# Nanobody replacements against a PqqD family protein

The target is a PqqD family protein from Nitrososphaerota: MEEVRLKRRGALFKDEEGGLLLVNDDNQAFKVDEVVAYIWSICDGKTVNEVVMEFAKISNVEADEVRQPLMSLLEKLRSVSLIE

The starting nanobody, numbered sequentially rather than by an antibody scheme: QVQLQESGGGLVQAGGSLRLSCAASERISSFPSTGWYRQAPGKEREFVATIAWDGSTGYADSVKGRFTISRDNAKNTVYLQMNSLKPEDTAVYYCAAWLLRGLTLGLYWGQGTQVTVSS

Predicted starting complex, target first:
Amino acid sequence: MEEVRLKRRGALFKDEEGGLLLVNDDNQAFKVDEVVAYIWSICDGKTVNEVVMEFAKISNVEADEVRQPLMSLLEKLRSVSLIE
Amino acid sequence: QVQLQESGGGLVQAGGSLRLSCAASERISSFPSTGWYRQAPGKEREFVATIAWDGSTGYADSVKGRFTISRDNAKNTVYLQMNSLKPEDTAVYYCAAWLLRGLTLGLYWGQGTQVTVSS
Repeated sequence: MEEVRLKRRGALFKDEEGGLLLVNDDNQAFKVDEVVAYIWSICDGKTVNEVVMEFAKISNVEADEVRQPLMSLLEKLRSVSLIE
Repeated sequence: QVQLQESGGGLVQAGGSLRLSCAASERISSFPSTGWYRQAPGKEREFVATIAWDGSTGYADSVKGRFTISRDNAKNTVYLQMNSLKPEDTAVYYCAAWLLRGLTLGLYWGQGTQVTVSS
């Protein structure tokens, strides 16, 4: 059931103060941190488990420990049309 | 800013028990996960245990069956019950927690508590 691959929507850019924004296809802008921008940028074409394993490796944390945080984030991104 | 404070460390003989506590400055029930890591001198930090917001738990193989993670949402505290301690369990134990606020995801670490298991 984790075989569905994520599809990235929207675009990333910086605001006037150097902060990061993700803008969905409905022109709604969301402030994000570097972690969220990274997850969004790498998720295209990957399963949830692939994103979890990749992020755990980069962050030097256990995949089982970060799985729920990442799943919660991905659901939030979907809820605001930044992934599908 | 989230603050995490560990307590309950100390010196104990092999075979003994300790309970570590991690108290959070914000509602810990809102964190997607909270967990424990440890670092012994000259070694890399390693995972010990985690508890997710839905109550599910995970453990490193080296502690499975001996350590139990639990959470008390009313006291805003996560516990690590450590039984049948071995000298190899000697390390600084760190609490770690993830917090998602809107579209920001932070990882926060406590300052650590020393556990020393003498043979």

All structures and binding effects described here are computed predictions, not laboratory measurements.

1. The first candidate, L105T in CDR3, is predicted to be harmful. The binder's Leu105 rests against target Val35 and hydrogen-bonds through its backbone to target Asp33. With threonine, the nanobody cannot be placed reliably on the target. Threonine has the same backbone groups, so its shorter, more polar side chain is the likely problem.

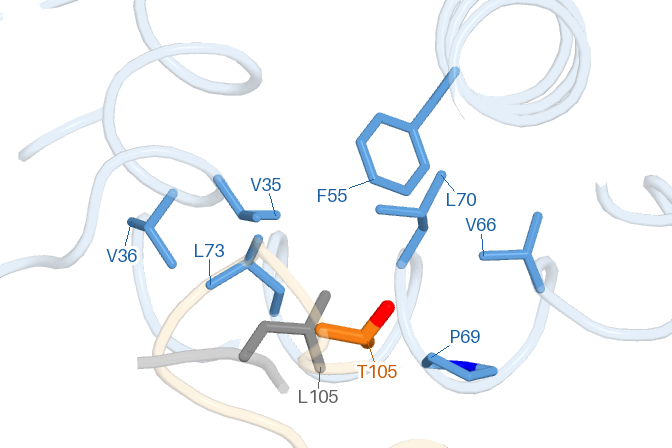
L105T is laid onto the earlier design's pose, with the old side chain gray, the new one orange and target residues, including Val35, Pro69 and Leu73, blue. Only one of the repeated predictions is pictured each time, with dashes for its possible hydrogen bonds; the text follows the consensus of the predictions, so the two can differ.

2. L100Y+L103K, both in CDR3, is predicted to destabilize the starting complex. The binder's Leu100 lies against target Ser72 and Leu73, while its Leu103 sits among target Phe30, Val32, Lys76 and Leu77. The candidate has no dependable binding geometry. A positive charge may suit that largely nonpolar patch poorly, especially beside Lys76, but either replacement could be responsible.

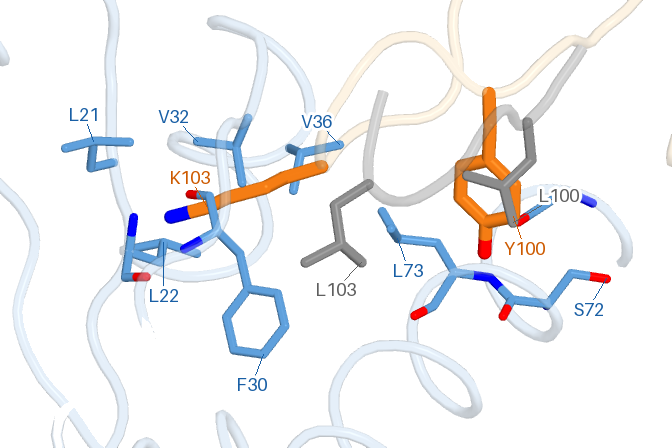
L100Y+L103K is laid onto the earlier design's pose, near target Phe30, Val32, Ser72 and Leu73.

3. For W98Y in CDR3, the predicted effect is negative. The binder's Trp98 touches target Phe55, Glu65, Val66 and Pro69 and hydrogen-bonds to Glu65. Tyrosine leaves the binding position uncertain. It too is aromatic and can donate a hydrogen bond, but its smaller ring probably covers this surface less well.

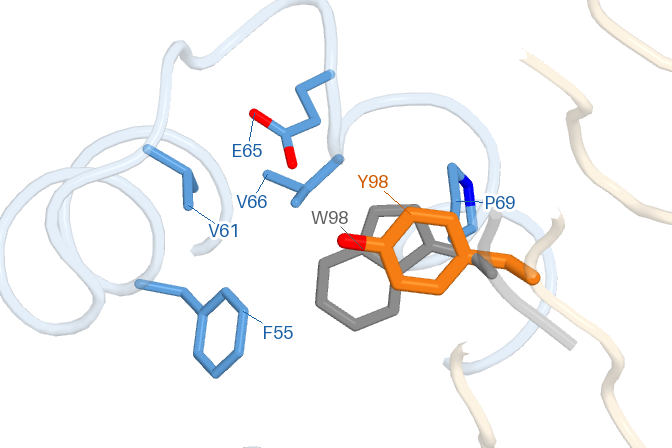
W98Y is shown with target Phe55, Glu65, Val66 and Pro69.

4. P32T+L107R, in CDR1 and CDR3 respectively, is predicted to stabilize the complex. The binder's Leu107 only grazes target Val61, whereas Arg107 forms a salt bridge with target Glu65. Binder position 32 touches target Pro69 both before and after. Elsewhere, binder Trp53 gains a hydrogen bond to target Gln68, and binder Phe47 loses contact with Glu65. The new charge pair is a plausible explanation, although its contribution is not isolated. Both replacements enter the best design so far.

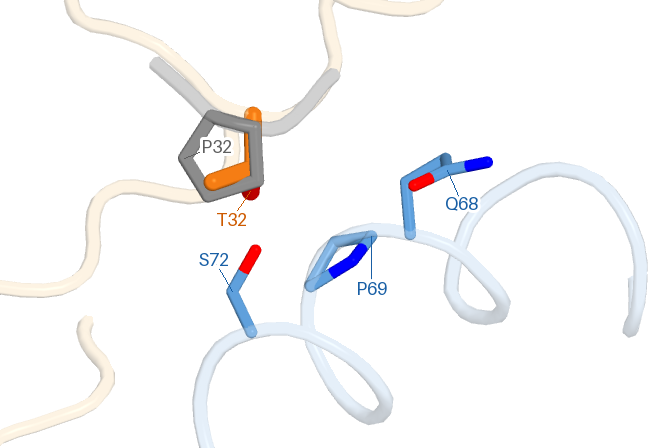
P32T is shown with target Gln68, Pro69 and Ser72.

5. S33G in CDR1 is predicted to be very harmful. The binder's Ser33 hydrogen-bonds to the backbone of target Glu65 and touches target Pro69. With glycine, no reliable complex emerges. Removing the side chain takes away the hydroxyl and may also loosen the loop.

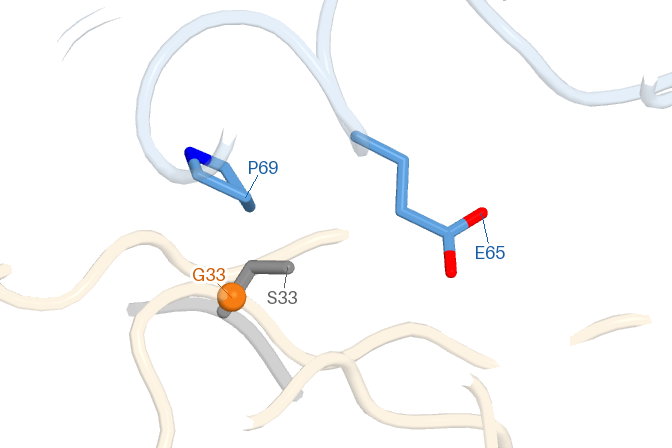
S33G appears beside target Glu65 and Pro69.

6. For W53S in CDR2, the predicted effect is strongly positive. The binder's Trp53 lies against target Gln68 and hydrogen-bonds to it, while Ser53 hardly reaches it. Losing contacts does not itself explain the gain. Perhaps the bulky ring costs more to accommodate than its interactions return. Ser53 is carried forward with Thr32 and Arg107.

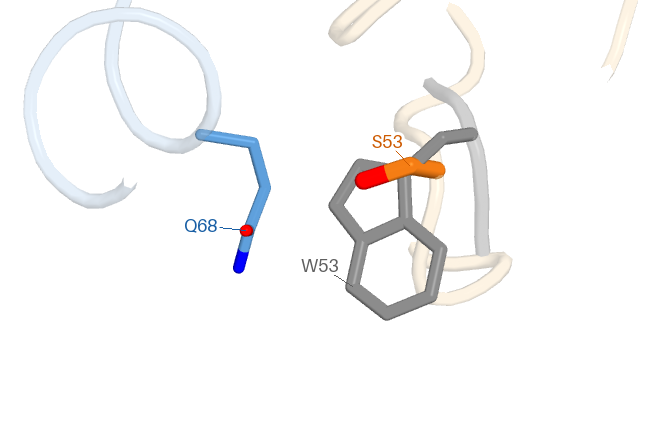
W53S is shown beside target Gln68.

7. S53R, at the same position, is predicted to destabilize the complex greatly. The binder's serine brushes target Gln68, but arginine finds no lasting partner on the target. Serine thus outperforms both tryptophan and arginine, suggesting that this spot suits a small side chain, and it stays.

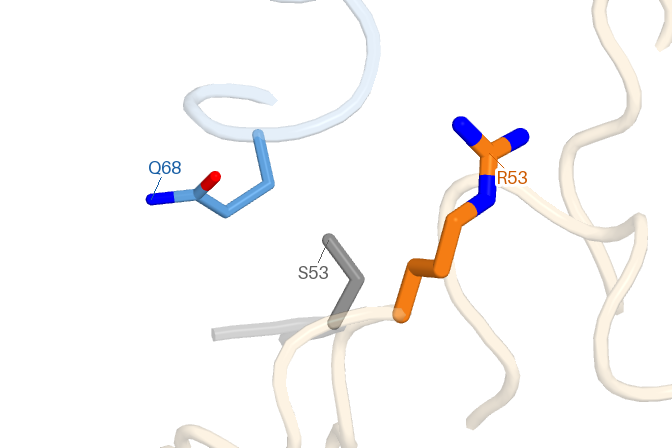
S53R is shown beside target Gln68.

8. L100Y, this time alone, is predicted to be very harmful. The binder's Leu100 fits against Ser72 and Leu73 on a target helix, and with tyrosine the nanobody's placement becomes unreliable. The longer, rigid aromatic side chain may not fit there. This replacement could account for the result of candidate 2, so the separate effect of L103K remains unknown.

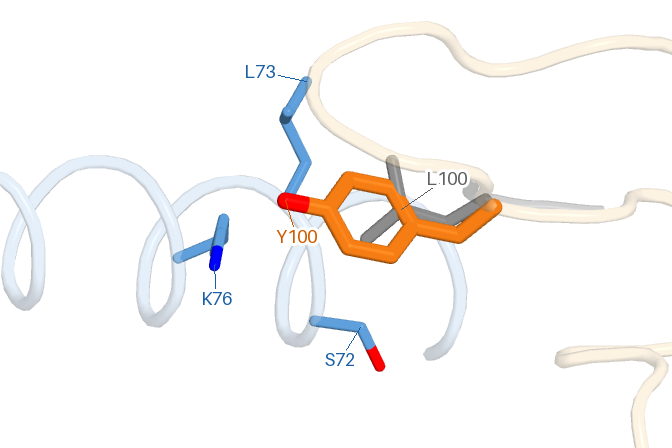
L100Y appears with target Ser72, Leu73 and Lys76.

9. G58R in CDR2 has a strongly negative predicted effect. The binder's Gly58 scarcely meets target Asp64, whereas Arg58 lies against it and forms a salt bridge. Meanwhile, binder Thr50 loses its own contact with Asp64. The attractive charge pair does not explain the outcome. Adding a side chain may disturb the neighboring fit enough to outweigh it.

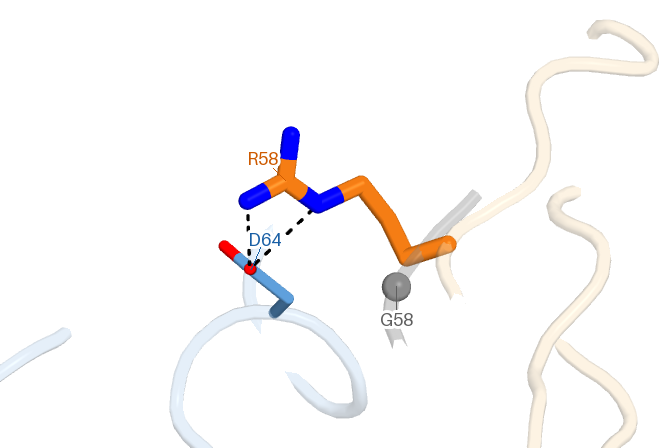
G58R is shown next to target Asp64.

10. A52L+G102T, in CDR2 and CDR3 respectively, is predicted to be strongly destabilizing. The binder's Ala52 sits against target Gln68, and its Gly102 just reaches target Lys76. The candidate has no trustworthy bound arrangement. Both replacements enlarge small residues, so crowding is plausible, but it cannot be assigned to either site.

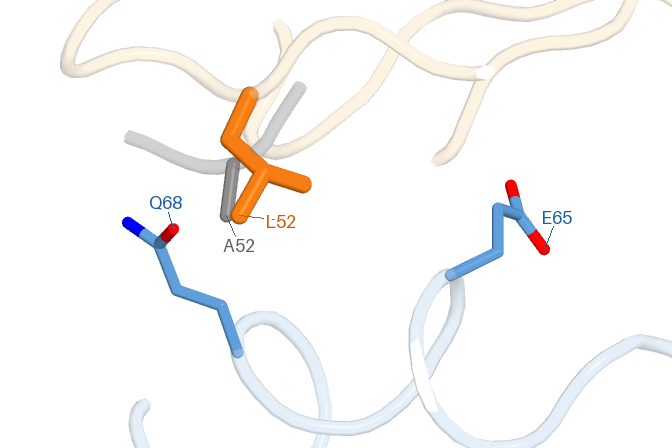
A52L is shown with target Glu65 and Gln68.

11. With L105V+R107H in CDR3, the predicted effect is strongly negative. In the best design so far, Leu105 touches target Val35 and Pro69 and keeps its backbone hydrogen bond to target Asp33, while Arg107 pairs with target Glu65. The candidate's placement is uncertain. Valine has less reach than leucine, and histidine is shorter than arginine and mostly uncharged at neutral pH, so either could weaken the modelled interface.

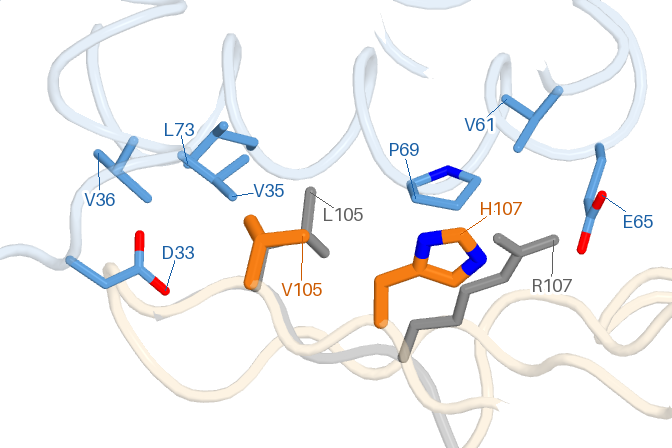
L105V+R107H appears with target Asp33, Val35, Glu65 and Pro69.

12. W98Y, now made in the design carrying Thr32, Ser53 and Arg107, is predicted to be harmful. This time the new contacts can be read. The binder's Tyr98 still touches target Glu65, Val66 and Pro69, but lacks tryptophan's contact with target Phe55 and its hydrogen bond to Glu65. Binder Leu105 also loses touch with target Val35. These losses support the idea that tryptophan's size and the position of its ring NH both matter.

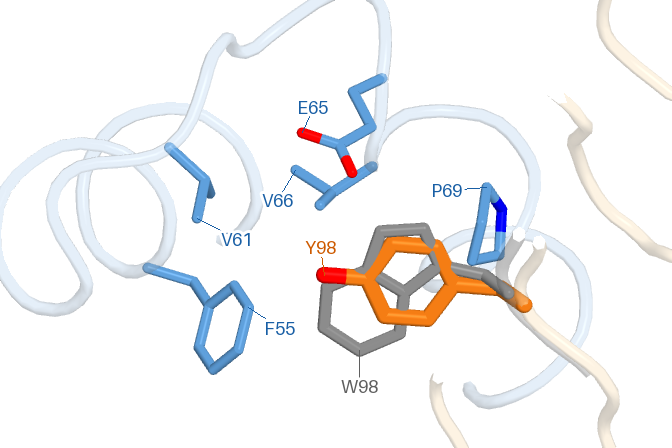
W98Y is shown among target Phe55, Val61, Glu65, Val66 and Pro69.

13. G58N in CDR2 is predicted to destabilize the complex severely. The binder's glycine makes only marginal contact with target Asp64, yet asparagine leaves the nanobody without a dependable position. Since arginine also fares badly, the site may need glycine's small size or its backbone freedom.

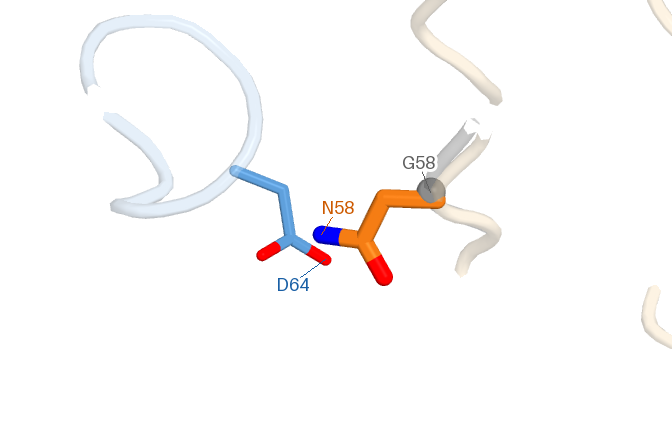
G58N is laid onto the earlier design's pose beside target Asp64.

14. The CDR3 pair L100Y+L105H is predicted to be very harmful. The binder's Leu100 normally meets target Ser72 and Leu73, and its Leu105 meets target Val35 and Pro69. With more polar rings at both positions, no convincing complex is found. L100Y is already very damaging alone, so this candidate says little about histidine at 105.

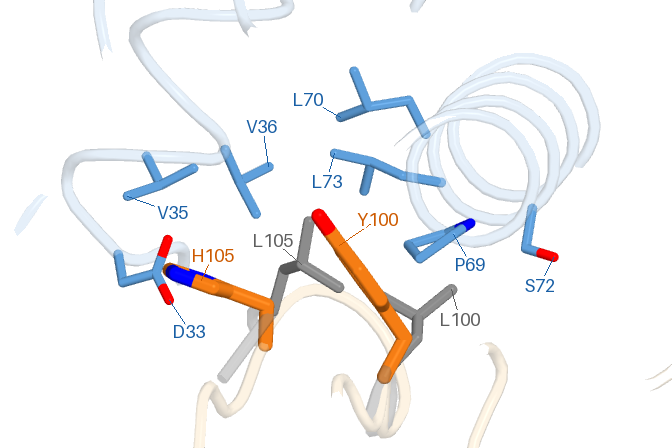
L100Y+L105H is shown with target Asp33, Val35, Pro69, Ser72 and Leu73.

15. For W98L+L100N, also in CDR3, the predicted effect is strongly negative. The binder's Trp98 and Leu100 together cover target Phe55 and helical residues from Glu65 to Leu73. After the replacements, the binding geometry is unresolved. Leucine is smaller than tryptophan and lacks its hydrogen-bond donor, while asparagine puts a polar amide where a hydrocarbon was. Lost nonpolar contact is a likely cause, though the two effects cannot be separated.

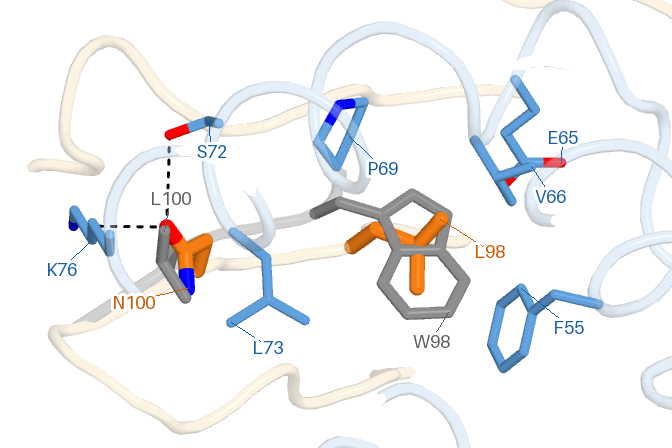
W98L+L100N appears with target Phe55, Glu65, Val66, Pro69, Ser72 and Leu73.

16. L100T is predicted to be strongly destabilizing. The binder's Thr100 keeps leucine's contacts with target Ser72 and Leu73 and adds a hydrogen bond to the backbone of target Pro69, so the contacts alone do not explain the result. Taken with the tyrosine and asparagine candidates, it suggests that leucine's shape and nonpolar surface matter more here than an extra polar interaction.

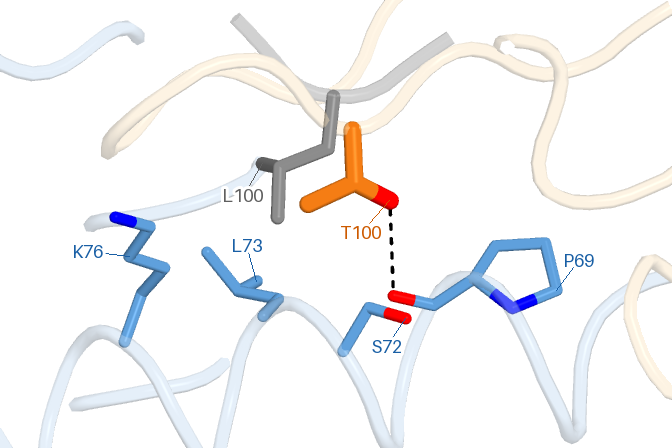
L100T is shown with target Pro69, Ser72, Leu73 and Lys76.

17. T32P+T104D, in CDR1 and CDR3 respectively, is predicted to be very harmful. The binder's restored Pro32 keeps the contact with target Pro69 and adds one with target Gln68. Its Asp104 touches target Asp33, as threonine does, but brings two negative charges close together. Repulsion is a reasonable inference, although the return to proline may also contribute.

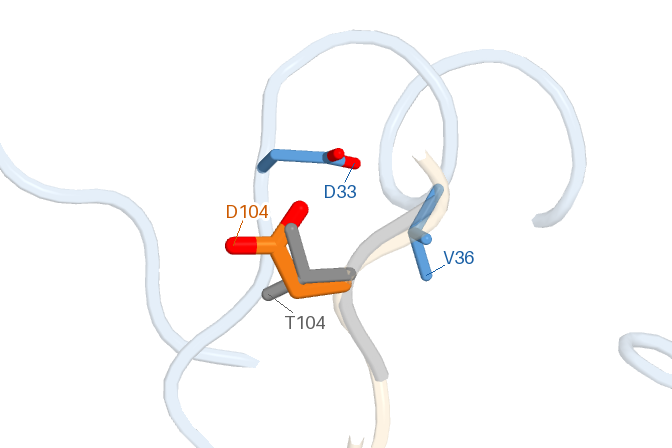
T104D is shown with target Asp33 and Val36.

18. T104S in CDR3 is predicted to be helpful. The binder's Thr104 simply rests against target Asp33, whereas Ser104 hydrogen-bonds to it. Both have a hydroxyl, but without threonine's methyl group, serine may turn more freely toward the carboxylate. Ser104 joins the best design so far.

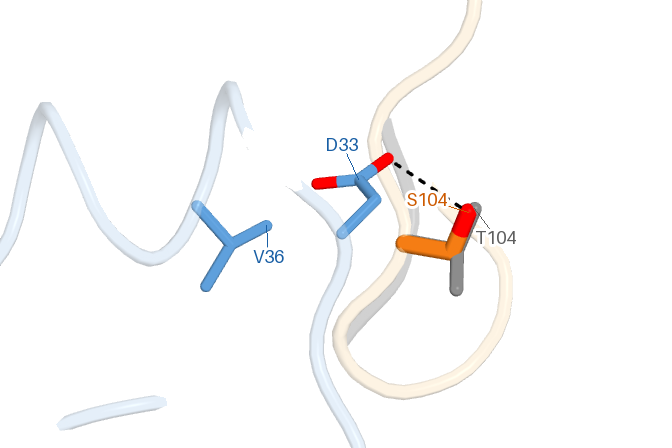
T104S is shown with target Asp33 and Val36.

19. D54T in CDR2 is predicted to be harmless, with no clear gain. The binder's aspartate and its threonine replacement both lie against target Gln68, suggesting that this contact does not depend on a negative charge. The best design so far keeps Asp54.

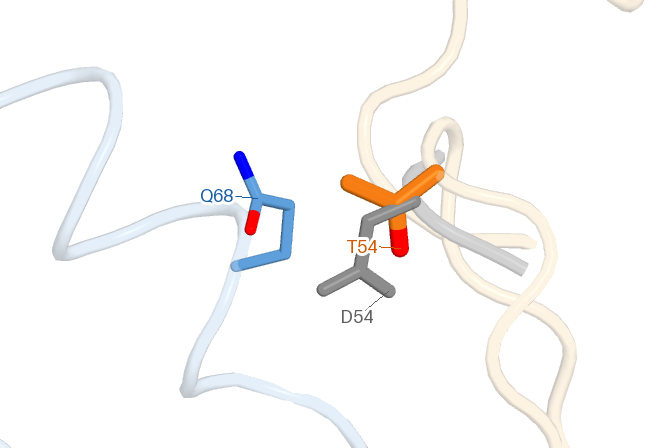
D54T appears beside target Gln68.

The best design overall is candidate 18, which carries P32T+W53S+T104S+L107R and is predicted to form a much more favorable complex than the starting nanobody, with a confidently modelled interface.

Its sequence is: QVQLQESGGGLVQAGGSLRLSCAASERISSFTSTGWYRQAPGKEREFVATIASDGSTGYADSVKGRFTISRDNAKNTVYLQMNSLKPEDTAVYYCAAWLLRGLSLGRYWGQGTQVTVSS

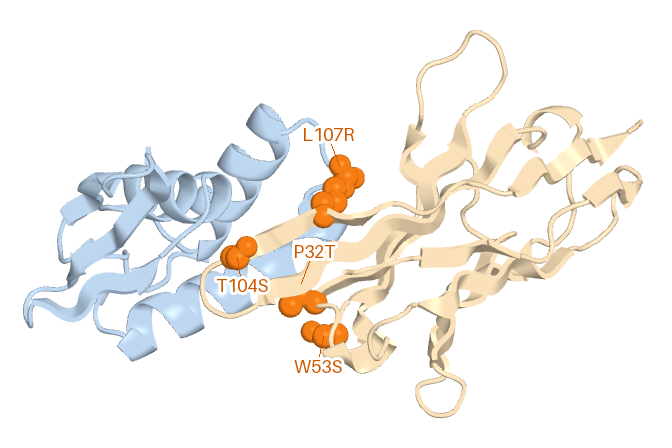
The whole final complex is shown with the target pale blue, the binder pale orange and the side chains that differ from the start as orange spheres.

Against this target, the predictions favor a nonpolar CDR3 core. The binder's Trp98 spans target Phe55, Glu65, Val66 and Pro69, its Leu100 meets Ser72 and Leu73, and its Leu105 meets Val35 and Pro69. Every single replacement tried at these positions is predicted to be harmful. Binder Leu103 covers the patch around target Phe30, Val32 and Leu77, though it is never varied alone.

Around that core, they favor well-placed polar groups. Target Glu65 receives hydrogen bonds from the binder's Trp98 and framework Tyr37, a salt bridge from Arg107, and a hydrogen bond to its backbone from Ser33. Arg107's predicted benefit is seen only together with Thr32. Target Asp33 pairs with the binder's Ser104 and the backbone of Leu105. In CDR2, small residues do best, with serine at 53 and glycine at 58, while position 54 accepts aspartate or threonine.

The predictions argue against shrinking the core residues or making them polar, putting tyrosine at binder position 100, removing the Ser33 side chain, adding bulk at 53 or 58 and, probably, placing a negative charge beside target Asp33. A new hydrogen bond or salt bridge appears worthwhile only when the side chain that makes it also fits its surroundings.